# Fitting a minibinder to a bacterial acylphosphatase

The starting design is an 88-residue minibinder that meets its target, a bacterial acylphosphatase, with a strand and a helix.

Target sequence: MSEPKDAPARDAGDVLVTVHGRVQGVGFRESMIAAAMALGVSGWVRNRIEGSVEAVLRGTPQARQALLRWSQRGPAAARVERVEVRPASAQESELVRDGFRRLETR

Starting binder: SASLANGTLRIRPPKDAGSPAELTVGYRGLEMTYRYDARDSLAPPTLIEVKSDESLLTPEERARLRARLAERAKERIAMFREPPAAAQ

Backbone model:
């Protein structure tokens, strides 16, 4: 009997994305939330004190890829210099809820 | 094949229209960096750098992983290239 929930497949695919450049104070997080909602990506986004924006993306491989493609540019005022992607840790994935939300700066 | 869930990815977008982009795929201490034209989906990517932590993989393991990462990089670059703008 398969499990009633499909959470392991979703958790196994979560990625942490770190966006470097001129990416804070330019509406990046707000625009990313809007893009995530349009693409059906769950997760979260926050500023890091050292100046990057980091996010966890949960969704189908296609949806995560579309949001990653968006993050290479971000909103018009942003200047993205580098995007880094790795598997999300369990702690990072644990913060994901329904939808895509902003977390406090850390 | 190496999956995004188990590996790393780094993208340096083009600075200007017409400038190349770079993409690095990595897994278990092997990283492969490609340069590609973000606007021309028919131009093949160019492998420009391979870095390997020899303490993590035997030469045979490295050769097999290199082949998998090369295919992953090709797949990822195809996904990140822009579609032709004239259709929209």

The binder's L9 and I11 make backbone hydrogen bonds to the target's V85 and V83, pairing strand with strand. The binder's R10 and R12 lie against the target's R82, and P13 rests on target Q72. From the binder's helix, M79 and F80 reach a target helix carrying Q65, L68 and R69.

All structures and binding changes here are computed, and none has been confirmed by measurement. Each variant makes one or more swaps in the parent, the best design so far.

## The paired strand

The binder's L9 packs against target V85, and its P13 against target Q72. Does L9->M/P13->W increase predicted binding, decrease it or leave it unchanged? It decreases it sharply. The variant has no reliable pose, so there are no contacts to read. Trading a compact, rigid proline for tryptophan may disrupt the end of the strand, but either swap could be responsible.

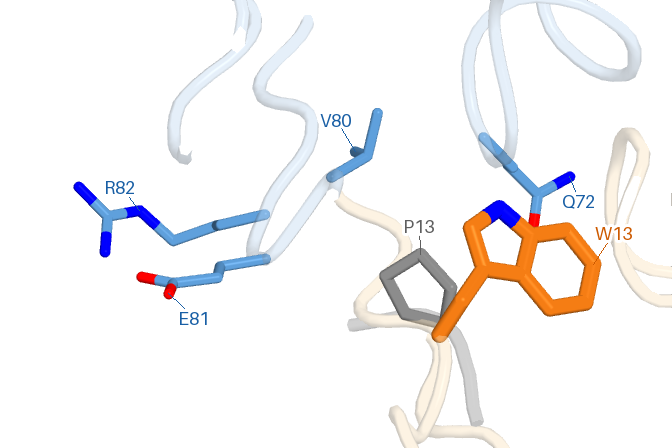
P13->W laid onto the parent's pose near target Q72, V80, E81 and R82, with the old side chain gray, the new one orange and target residues blue. In every panel, a dashed line is a polar contact in that particular model; the text counts only contacts that most of the models share.

## The helix and its flanking loops

The binder's L56 has no lasting contact with the target, and its R76 only grazes target Q65. L56->V/R76->Y: keep or toss? Keep; predicted binding improves, and this becomes the parent. The pose shifts, yet neither new residue touches the target consistently, so the contacts don't explain the gain.

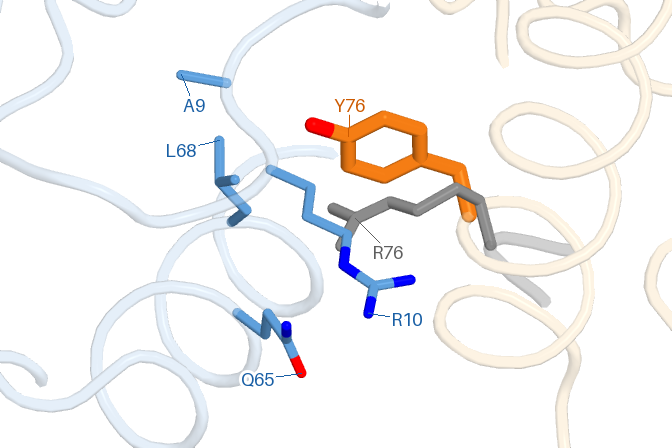
R76->Y near target A9, R10, Q65 and L68.

On the binder's helix, R68 brushes target A7, while L69 and Y76 make no regular contact. Does R68->E/L69->F/Y76->H help or harm? It harms predicted binding. None of the new residues engages the target, but the pose moves, and binder F80 leaves its packing on target R69 while gaining a backbone hydrogen bond to Q72. The effect looks indirect.

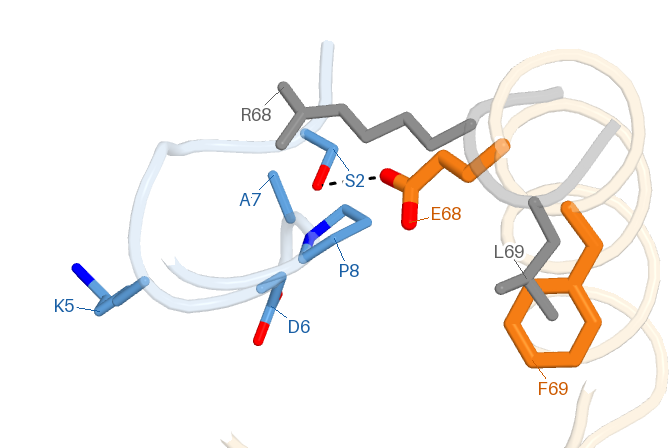
R68->E/L69->F near target S2, K5, D6, A7 and P8.

The parent's F80 lies across target L68, R69 and Q72, and its R68 just reaches target A7. Which way does R68->S/F80->Q move predicted binding? Down. The serine still grazes A7, and the glutamine hydrogen-bonds to Q72 but gives up the ring's packing. A polar group is probably a poor substitute on a patch made of leucine and the carbon stems of longer side chains.

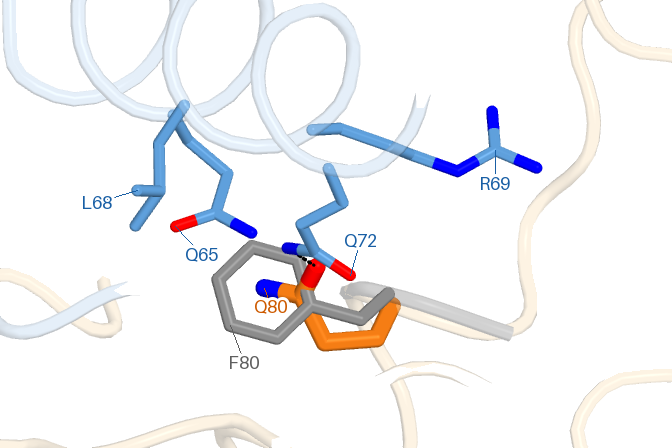
F80->Q near target Q65, L68, R69 and Q72.

Is F80->L, which replaces that same ring on target L68, R69 and Q72, worth keeping? Yes; modelled binding improves, giving a new parent. L80 packs on Q72 and makes a backbone hydrogen bond to it. Binder I11 moves from Q72 onto target L68, and binder E82 forms a salt bridge with target R69. The smaller hydrophobic residue seems to let its neighbors settle differently.

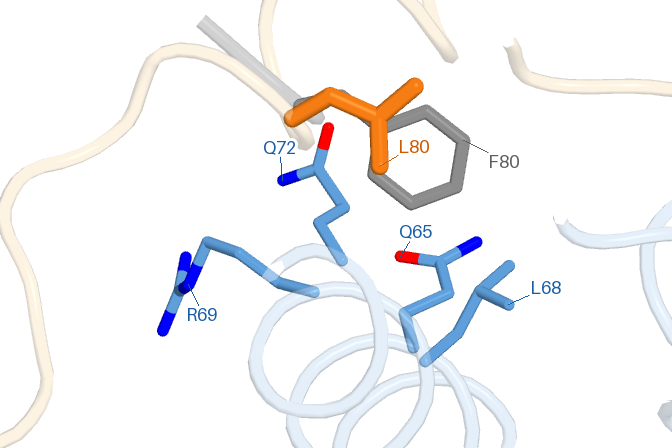
F80->L near target Q65, L68, R69 and Q72.

Binder L80 now sits on target Q72, while A87, in the tail after the helix, has no stable contact. Is L80->W/A87->L a help or a harm? A large harm, by prediction. W80 covers target L68, R69 and Q72, and L87 reaches target L39. But binder E82 loses its salt bridge and binder I11 comes off L68, so the added bulk may cost more than it brings in this arrangement.

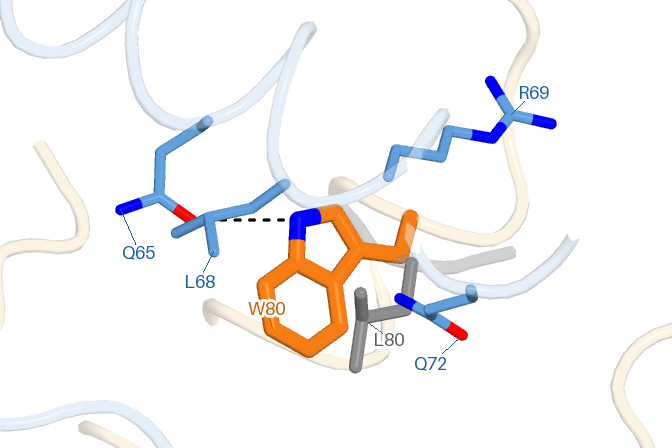
L80->W near target Q65, L68, R69 and Q72.

In this parent, binder R68 packs on target A7. Does R68->S alone raise or lower predicted binding? It leaves it about the same, and the parent stays. Serine hardly reaches A7, while binder R64 and R72 pick up salt bridges to target D6 and E3. The arginine appears dispensable, which points toward the glutamine as the trouble in R68->S/F80->Q.

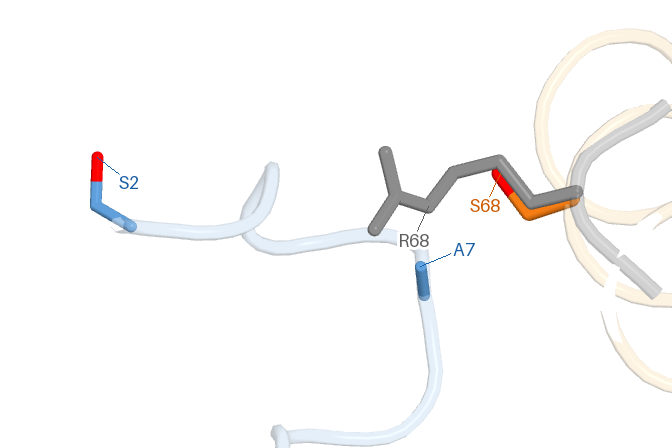
R68->S near target S2 and A7.

Binder G7, just before the strand, skims target V85, R86 and P87; L80 rests on target Q72, and A87 is free. Keep or toss G7->P/L80->W/A87->L? Keep; predicted binding rises, and all three swaps enter the parent. In a shifted pose, W80 packs on target L68, R69 and Q72, with a hydrogen bond to Q65 and a backbone one to R69. L87 lies against target A35, L39 and W70, and binder A5 and N6 meet target R10 and D11.

Only the proline separates this variant from L80->W/A87->L, so it makes the difference in this background. Since it merely grazes V85, it probably acts by restricting a backbone that glycine leaves flexible.

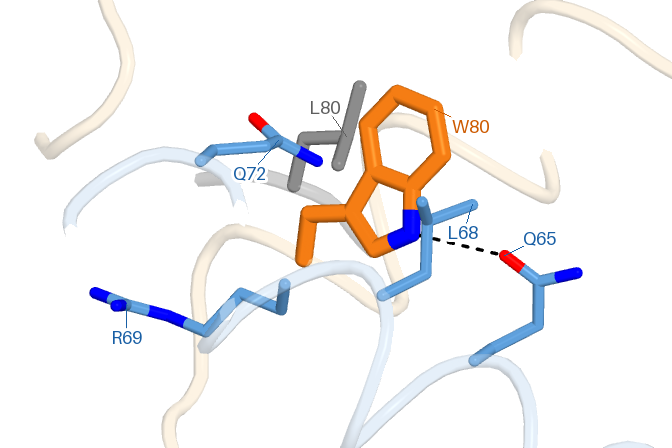
L80->W, in the variant with P7, near target Q65, L68, R69 and Q72.

## The strand and the loop leading into it

Binder N6 rests on target D11, P7 brushes target V85, and L9 packs on that same valine. Does N6->A/P7->W/L9->I help or hurt? It hurts predicted binding badly. W7 spreads over target P8, A12, V15, V85, R86 and P87, but the pose shifts and A6 loses contact. I9 keeps the backbone bond to V85 without the packing. The tryptophan's broad contact apparently cannot offset the other changes, which include losing the proline.

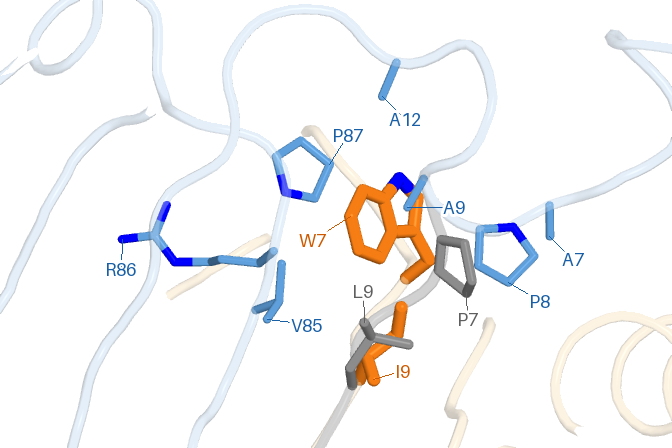
P7->W/L9->I near target A7, P8, A12, V85, R86 and P87.

On the binder's strand, L9 lies against target V85 and R10 against target R82. Is binding predicted to go up, go down or hold with L9->F/R10->Q? It goes far down. F9 keeps its hold on V85 and reaches target L68, while Q10 packs on target E84. Binder I11 loses L68, so the ring may be crowding out a neighbor, though the glutamine could share the blame.

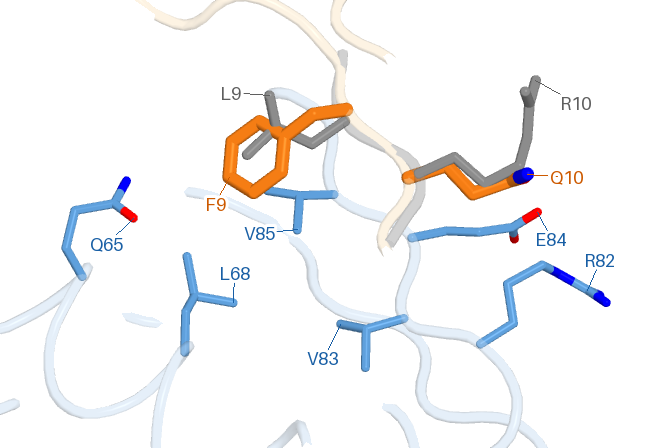
L9->F/R10->Q near target L68, R82, V83, E84 and V85.

Binder A5 touches target R10 and D11, and N6 also touches D11. Does A5->F/N6->S earn a place? It could go or stay, as predicted binding is about the same, and the parent is retained. F5 finds no steady partner, and S6 only brushes target P87. These loop contacts seem to contribute little.

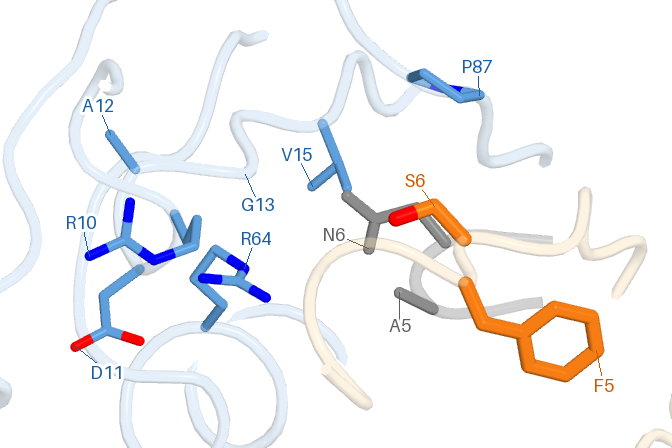
A5->F/N6->S near target R10, D11, A12, G13 and P87.

## Where helix and strand meet the target

Binder M79 packs on target Q65, and W80 spans target L68, R69 and Q72 while hydrogen-bonding to Q65. Does M79->Q/W80->N help or harm? The prediction is harm. Q79 still packs on Q65, and N80 has hydrogen bonds to Q72 and, through the backbone, R69, but the ring's packing is gone. As with glutamine at 80, polar contacts seem not to replace hydrophobic cover, although neither swap is tested alone.

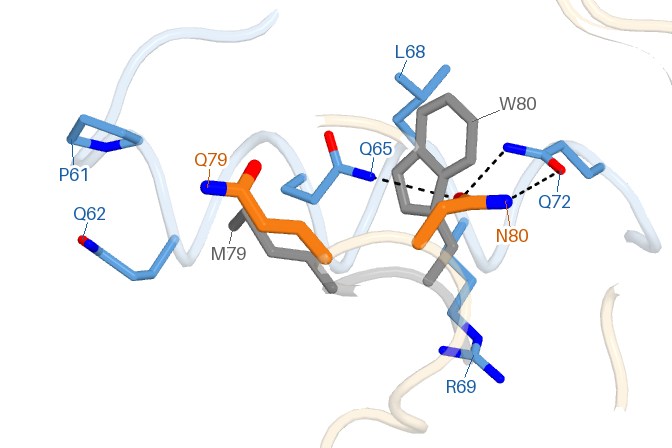
M79->Q/W80->N near target Q62, Q65, L68, R69 and Q72.

The binder's L9, R10 and P13 rest on target V85, R82 and the Q72–V80 pair, respectively. What does L9->E/R10->L/P13->R do to predicted binding? It drops steeply, and no dependable pose emerges. A charge beside a valine, or an arginine in place of the proline, could plausibly unsettle the strand, but the swaps cannot be separated.

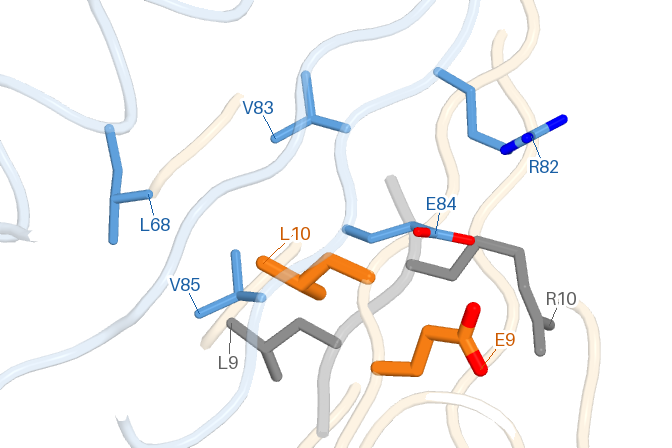
L9->E/R10->L near target L68, R82, V83, E84 and V85.

Binder L4 makes no lasting contact, L9 sits on target V85, and Y76 now packs on target Q65. L4->Y/L9->R/Y76->Q: keep or toss? Toss; modelled binding worsens. Y4 stays free, Q76 hydrogen-bonds to Q65, and R9 adds a salt bridge to target D11 while holding V85. Binder I11 again loses target L68, and the new polar contacts may not repay the lost hydrophobic packing.

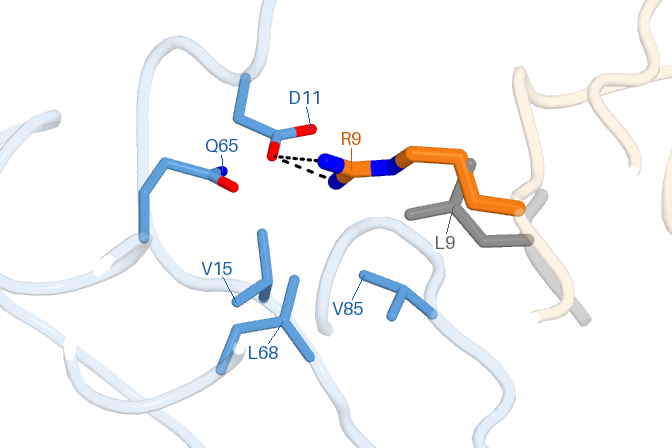
L9->R near target D11, V15, Q65, L68 and V85.

Binder A2 grazes target P87, and L9 has its usual seat on target V85. Is A2->M/L9->I good or bad for the binder? Bad, in predicted binding. M2 has no regular contact, and I9 keeps both the backbone bond and the packing on V85. Farther away, binder P84 and L87 lose target L39 and A35. Isoleucine branches closer to the backbone than leucine and may tilt the fit, but the local contacts show no clear cause.

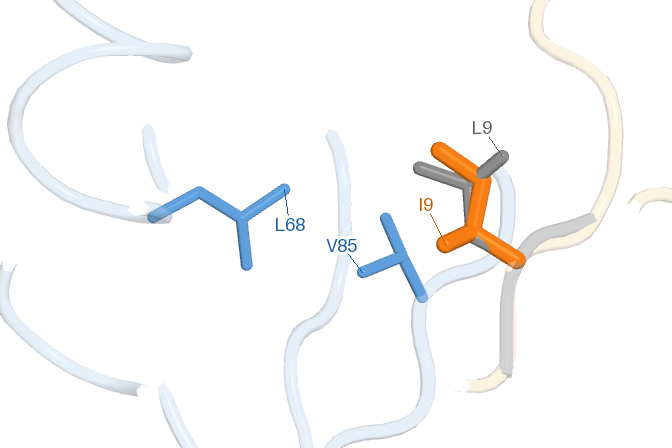
L9->I near target L68 and V85.

## The tail and the rim of the interface

Binder L87 lies on target A35, L39 and W70. Does L87->A increase, decrease or preserve predicted binding? It roughly preserves it, and the parent keeps its leucine. Alanine makes no steady contact, and binder P83 and P84 also come off target R69, L39 and A66. Despite its hydrophobic packing, the tail appears to add little.

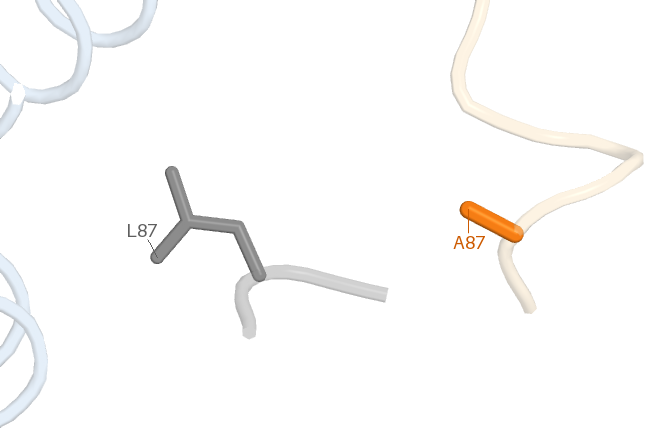
L87->A with the parent laid onto the new pose, and no target residue close enough to be drawn.

Binder Y76 packs on target Q65, W80 covers target L68, R69 and Q72, and P83 touches R69. Should Y76->L/W80->L/P83->E be kept? No; predicted binding weakens. E83 makes a salt bridge with R69, but L76 scarcely reaches Q65, and L80 packs only on L68, with backbone hydrogen bonds to R69 and Q72. Leucine at 80 helped an earlier parent, so any preference for a ring there probably depends on the pose and its neighbors.

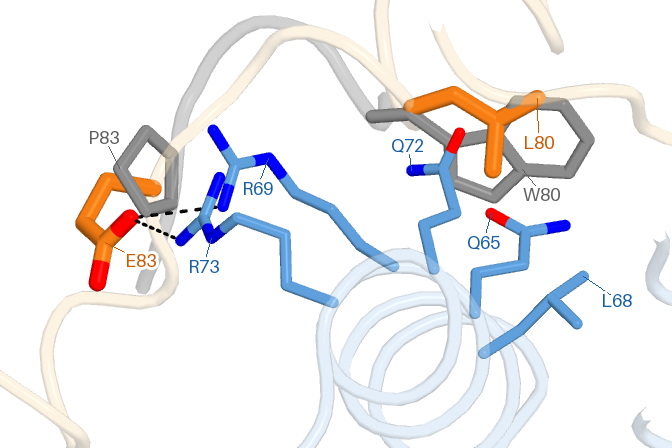
W80->L/P83->E near target Q65, L68, R69, Q72 and R73.

Binder S1 brushes target P87, and binder R72 forms a salt bridge with target D11. Does S1->A/R72->I help or harm? Neither, really, in the prediction, so the parent stands. A1 has no stable contact, I72 packs on target P8 and R10, and binder A5 and N6 gain hydrogen bonds to the backbone of that target loop. This region seems to accept alternative sets of contacts.

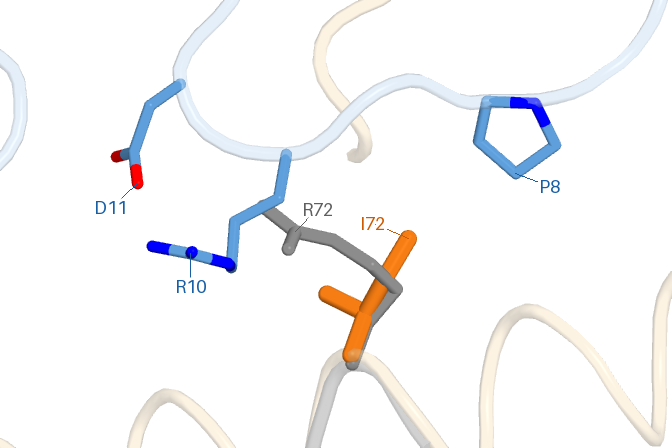
R72->I near target P8, R10 and D11.

Binder A2 just reaches target P87, L4 is free, and L9 packs on target V85. Does predicted binding rise, fall or hold with A2->V/L4->D/L9->V? It falls a long way. Neither V2 nor D4 engages the target. V9 keeps the backbone bond but no longer packs on V85, and binder I11 loses target L68. Valine may be too short here, though the loop swaps could also matter.

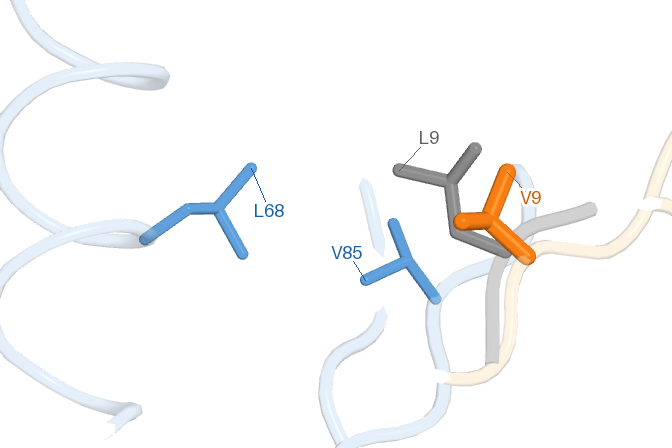
L9->V near target L68 and V85.

## What this target wants from a binder

The best design is the parent established by G7->P/L80->W/A87->L, and it is predicted to bind far better than the start, with a confidently modelled interface. Its net changes are G7->P/L56->V/R76->Y/F80->W/A87->L.

Final binder: SASLANPTLRIRPPKDAGSPAELTVGYRGLEMTYRYDARDSLAPPTLIEVKSDESVLTPEERARLRARLAERAKEYIAMWREPPAALQ

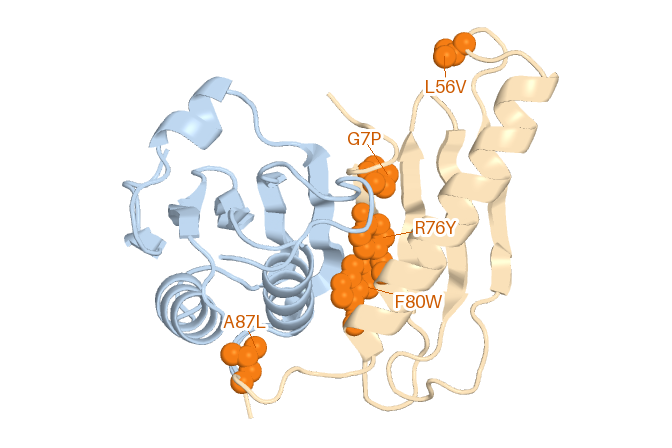
The whole final complex, with the target pale blue, the binder pale orange and the side chains that differ from the start as orange spheres.

The predictions favor a strand paired with the target's V83 and V85, with binder L9 packing on V85 and I11 on target L68, Q72 and V83. Every variant that replaces L9 fares worse, though each carries other swaps too. Proline is favored on both sides of the strand: P7 turns the W80/L87 combination from a loss into a gain, and both variants that replace P13, alongside L9, lack a reliable pose.

On the helix, the predictions favor a hydrophobic residue at binder position 80 against target L68, R69 and Q72. Leucine improves on phenylalanine in an early parent, while tryptophan works in company with P7. Binder Y76 and M79 flank it by packing on target Q65. The side chains at binder positions 5, 6, 68, 72 and 87 look more forgiving in the swaps tried.

The changes to avoid are a polar residue at 80, a different shape or a charge at 9, and the loss of either proline beside the strand. Extra salt bridges or broader contact at the rim bring no reliable predicted gain, least of all when the central packing is disturbed.